The target is a DUF2769 domain-containing protein from Methanobacterium.

Target sequence: MGKVDLNRENINKCLCATCPVQVDSKCSKDKLELLNQKLEKEGDVRDIFKDEELPLVYCAFGVAECGDLSSTELCKCTQCPVWLENNLANNEPIEYFCVEGVPK

Starting binder sequence: QTLQELLQLLQQNQGASASTTAEIQLQIQEVYIEEKATSATATAAERARYKALRKRRRARRKKQLQ

In silico complex, binder last:
Amino acid sequence: MGKVDLNRENINKCLCATCPVQVDSKCSKDKLELLNQKLEKEGDVRDIFKDEELPLVYCAFGVAECGDLSSTELCKCTQCPVWLENNLANNEPIEYFCVEGVPK
Amino acid sequence: QTLQELLQLLQQNQGASASTTAEIQLQIQEVYIEEKATSATATAAERARYKALRKRRRARRKKQLQ
């Protein structure tokens, strides 16, 4: 059972687009551009995107498909509003969700 | 400071200033990264993250010089 909903509110709050783990990844940049284009459509995020198309809110769905992440850089997950609002500090892992998977 | 103590402090400060909350959140990251890196089962990635953390700590102390 997921701790975080995948919705437009959480997409807008998520810090992954500026996270040091993500910011230099061409794979992530390409997905972010597509995300911005497709979000102009109306509708539920889960109807618009497959999980592997999303370059953010990994705390909601799991490990990134991108192989070029900078996984040893300092993550921003513990500073994210989504993290705080969903009490992710009480779970494991507490950060690096794009590498480690969803909090349990 | 333990992770559990910081988690309690975070909850007690939910109505506190944004800067206080942000500092607690950074401390949680620091403690967690250190605990993972000093574990007997620490991975190379976990140790590298701790090295990055120590670099960030040194940079922050340097800016605080007065």

All structures here are modeled, so every effect on binding is a prediction, not a measurement.

Problem: What happens when the binder takes K36R in helix 2 and R49F in helix 3?

Solution: The variant ranks far lower and is dropped. It has no reliable modeled placement on the target. Binder K36 and R49 normally form salt bridges with target E92 and E100, respectively. Arginine keeps the first charge but phenylalanine removes the second, making R49F the likelier cause.

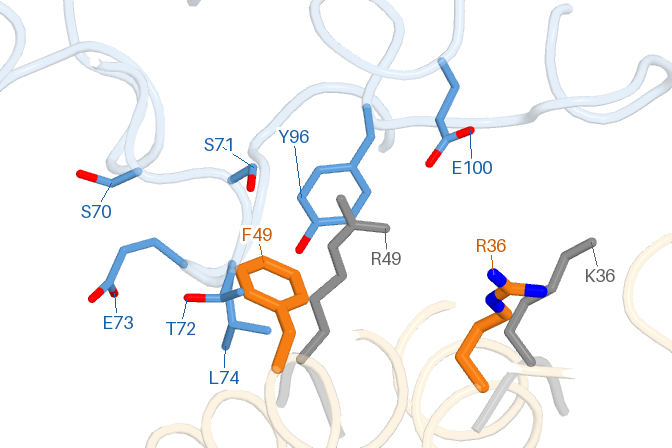
R49F and K36R are overlaid on the earlier pose near target S71, Y96 and E100, with old side chains gray, new ones orange and target residues blue. These views use one predicted model apiece and draw its polar contacts as dashes; the discussion ignores those that don't recur across predictions.

Problem: How does the starting binder fare with Q11K in helix 1 and Q29R in helix 2?

Solution: A predicted loss leaves the starting design in place. Binder R29 keeps the hydrogen bond to the target's C75 backbone, but loses glutamine's contact with target T78 and bond to E95. Despite its charge, it forms no salt bridge. Binder K11 gives up a faint contact with target N90.

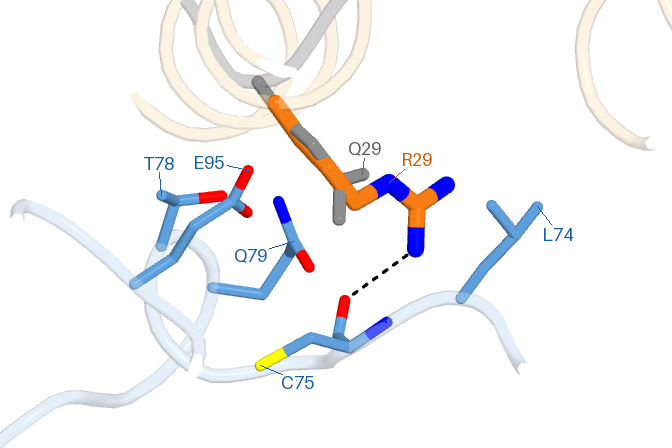
Q29R is shown near target C75, T78 and E95.

Problem: What comes of L7Q and Q11T in helix 1, with R49L in helix 3?

Solution: This variant ranks lower and is set aside. Binder Q7 adds a hydrogen bond to the target's A89 backbone, while T11 makes no lasting contact. Binder L49 still lies against target T72 and Y96, but cannot bond to the S71 backbone or pair with E100. Those missing polar links may outweigh the new one.

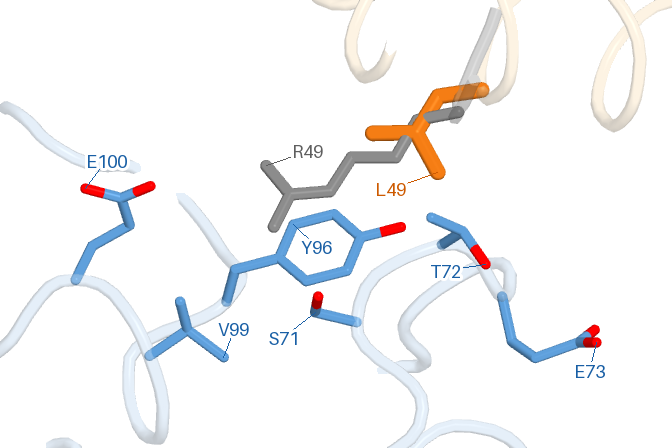
R49L is shown near target S71, T72, Y96 and E100.

Problem: What is the effect of L7I in helix 1 and E46R in helix 3?

Solution: The pair brings a predicted gain and becomes the best design so far. Binder I7 rests against target A89, as leucine did. Binder R46 only grazes target E100, but replacing a negative charge with a positive one plausibly suits this acidic patch. The gain comes despite binder Q29 losing its bond to target E95.

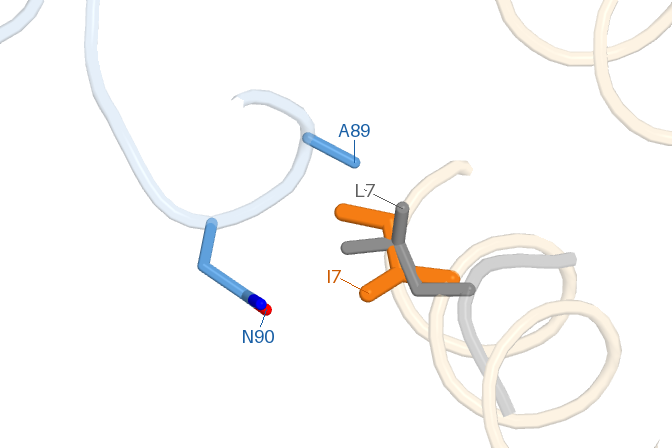
L7I is shown beside target A89 and N90.

Problem: How do Q11P, Y32F and R49N, one in each helix, affect this design?

Solution: The predicted loss is large, and none is kept. The model cannot place the variant with confidence. The mutations remove binder Q11's hydrogen bond to target N90, the Y32 hydroxyl that bonds to target E92, and R49's charge opposite target E100. Proline may also disrupt helix 1.

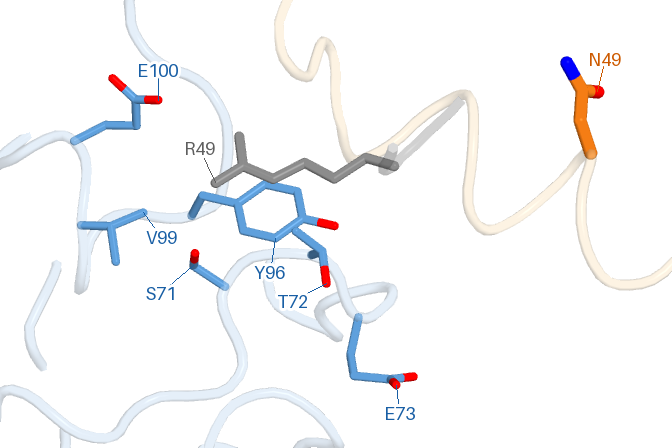
R49N is overlaid on the earlier pose near target S71, Y96 and E100.

Problem: What do the neighboring helix 3 mutations R56K and R57F do?

Solution: They rank far lower and are not adopted. Locally they look useful: binder K56 adds a salt bridge with target E73, and F57 reaches target L74. Elsewhere, binder T21, A48 and A52 lose touch with target L84, T72 and L74, respectively. That suggests a shifted fit, though the contacts hardly explain so large a drop.

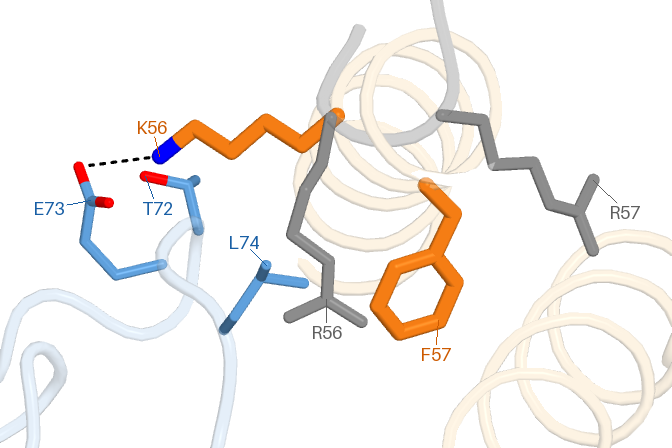
R56K and R57F are shown near target T72, E73 and L74.

Problem: What if R56K comes with L53I, also in helix 3?

Solution: This combination ranks higher and is now the best design so far. Where leucine only brushed target L74, binder I53 sits against target T72 and Y96. Binder K56 pairs with target E73, and R46 gains a salt bridge with target E92. Since K56 also appeared in the previous variant, its effect seems to depend on its neighbors.

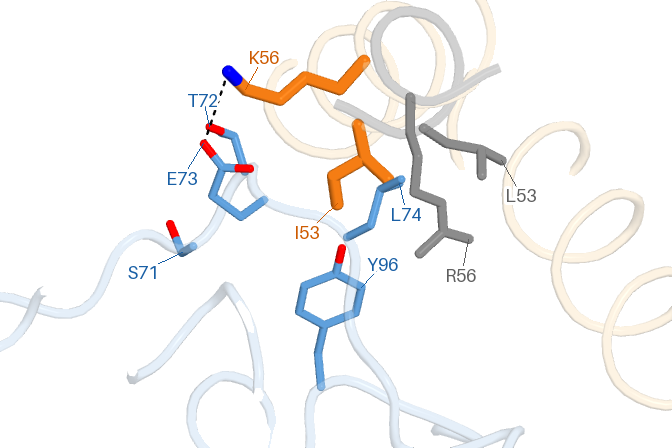
R56K and L53I are shown with the two binders overlaid near target T72, E73, L74 and Y96.

Problem: What follows from S39D in a binder loop, plus R46E and I53L in helix 3?

Solution: The result is a predicted loss, so the variant is discarded. Binder E46 gives up salt bridges with target E92 and E100 and puts a negative charge near E100, where repulsion is likely. Binder L53 touches more target residues than isoleucine did, without rescuing the variant. Position 39 stays clear of the target.

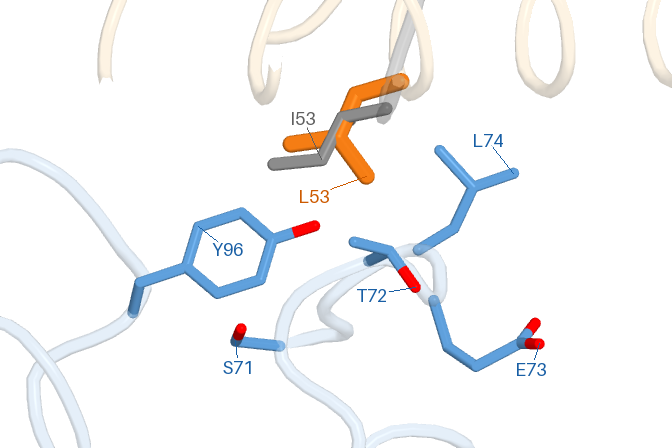
I53L is shown near target T72, E73, L74 and Y96.

Problem: How does the binder respond to T21I in helix 2, with R57F and R60Q in helix 3?

Solution: The variant ranks higher, and all three mutations join the best design so far. Each position keeps its partner: binder I21 meets target L84, while F57 and Q60 meet target L74. Isoleucine and phenylalanine probably suit these leucines better than polar or charged side chains, though no mutation is tested alone. Binder Q14 also gains a hydrogen bond to target N87.

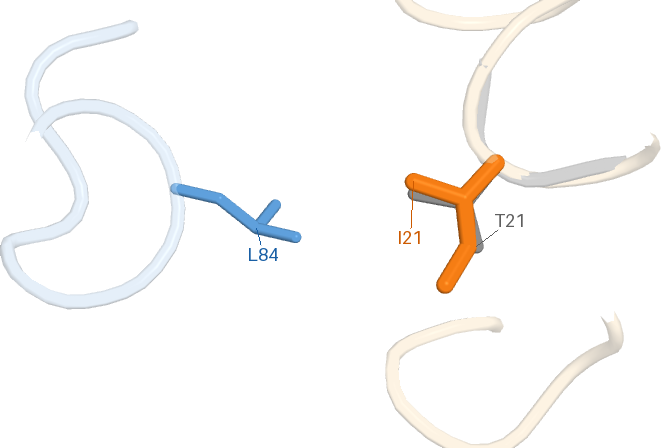
T21I is shown beside target L84.

Problem: What about Q14L in the loop after helix 1, together with I53L in helix 3?

Solution: The pair ranks lower and is left behind. Binder L14 trades the hydrogen bond to target N87 for contact with target L84, and Q11 loses its bond to target N90. Binder L53 keeps isoleucine's partners, so the lost bonds are the more visible cost, although binder Q29 gains others.

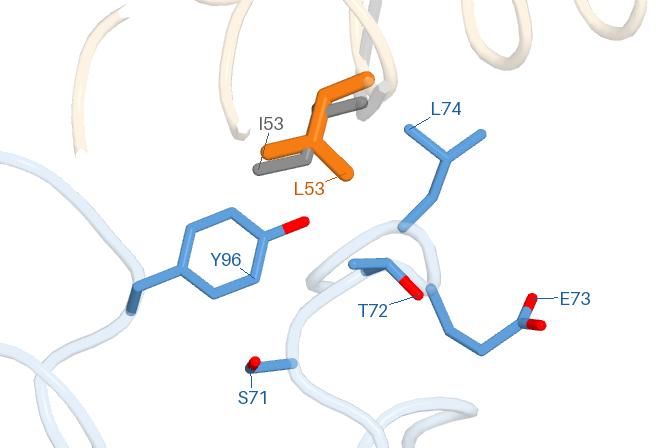
I53L is shown beside target T72 and Y96.

Problem: What happens with Q25R and Q29M in helix 2?

Solution: A large predicted loss rules them out. Binder R25 keeps the bond to the target's T78 backbone and adds one to the Q79 backbone, while M29 still touches target T78. However, binder I28 loses contact with target W83, and Y50 no longer lies against target E95 and Y96. The longer arginine may unsettle the surrounding fit.

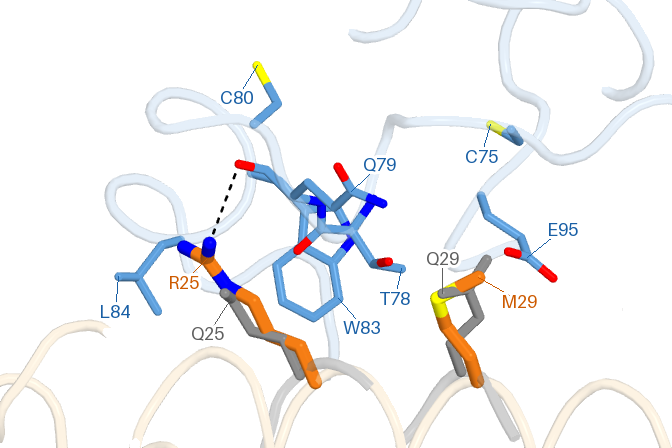
Q25R and Q29M are shown near target T78, Q79, W83 and L84.

Problem: How do A52L and F57I in helix 3 compare with the best design so far?

Solution: They rank lower, so alanine and phenylalanine stay. Binder L52 still meets target T72, and I57 still meets target L74. Binder Y50 stops resting against target E95 but gains a bond to E100. These contacts give no clear reason for the loss.

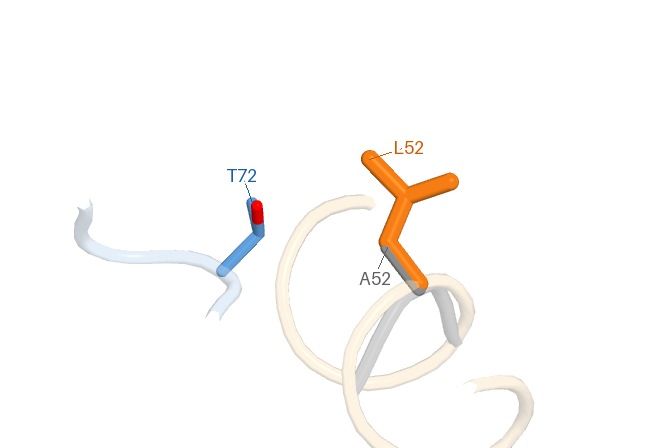
A52L is shown beside target T72.

Problem: What results from K36H in helix 2 and A52W in helix 3?

Solution: The variant ranks far lower and goes no further. No dependable binding arrangement emerges. Histidine is mostly uncharged at neutral pH, so it is a poor substitute in binder K36's salt bridge with target E92. Tryptophan may also be too bulky where binder A52 approaches target T72.

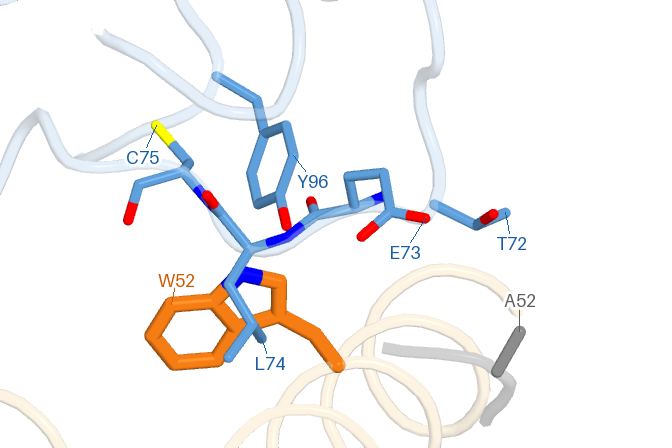
A52W is overlaid on the earlier pose near target T72, L74 and Y96.

Problem: What do I7T in helix 1 and I21Y in helix 2 change?

Solution: They give a predicted loss and are not retained. Binder T7 touches target A89 and now N90, while Q11 loses its hydrogen bond to that asparagine. Binder Y21 remains against target L84. Both replacements add a hydroxyl opposite a nonpolar side chain, which may be a poorer match than isoleucine.

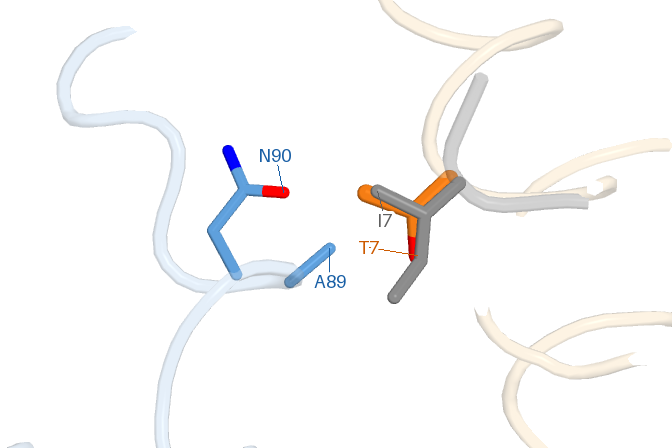
I7T is shown beside target A89 and N90.

Problem: How does helix 3 fare with A52Y and F57L?

Solution: The variant ranks lower, leaving the best design so far unchanged. Binder Y52 and L57 keep their respective target partners, T72 and L74, but Y50 lets go of target E95 and bonds to E100. Every enlargement at position 52 has accompanied a loss, hinting at limited room, though other mutations always came along.

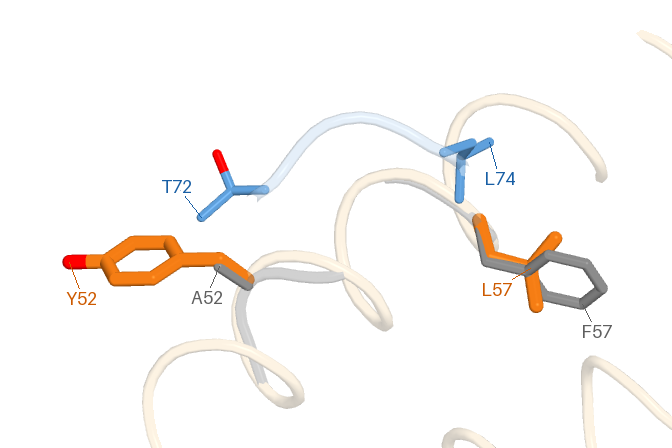
A52Y and F57L are shown near target T72 and L74.

Problem: What is the outcome of I7N in helix 1 with R49L in helix 3?

Solution: The predicted loss is large, and neither is carried forward. Binder N7 gains a hydrogen bond to target N90, but Q11 loses its own. Binder L49 touches target T72 while giving up the S71 backbone bond and E100 salt bridge, and R46 separates from target E92. Once more, arginine's charge and reach at position 49 appear hard to replace.

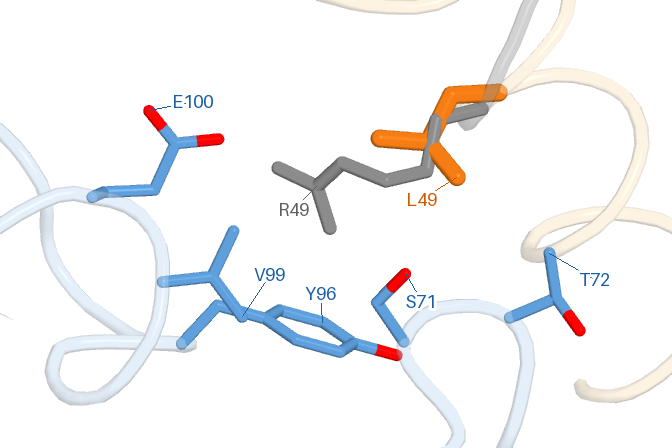
R49L is shown near target S71, T72 and E100.

The best design overall carries L7I, T21I, E46R, L53I, R56K, R57F and R60Q. It ranks far higher than the start, with a confidently predicted interface.

Final binder sequence: QTLQELIQLLQQNQGASASTIAEIQLQIQEVYIEEKATSATATAARRARYKAIRKKFRAQRKKQLQ

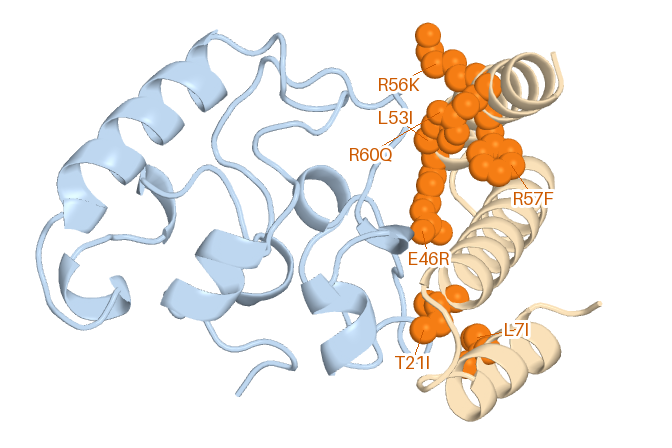
The final complex shows the target in pale blue, the binder in pale orange and the changed side chains as orange spheres.

The predictions favor positive binder side chains opposite the target's glutamates: K36 at E92, R46 at E92 and E100, R49 at E100, and K56 at E73. They also favor nonpolar contacts, with binder I7 at target A89, L10, I21 and I28 around target W83 and L84, I53 at target T72 and Y96, and F57 at target L74. Binder Q11, Q14, Q25, Y32 and Y50 supply hydrogen bonds to target N90, N87, the T78 backbone, E92 and E95, respectively.

Because mutations always came in groups, single-position preferences remain inferences. In the binder, the predictions argue against replacing R49, making position 46 acidic or position 7 polar, enlarging A52, and exchanging the glutamines at 25 and 29 for longer side chains.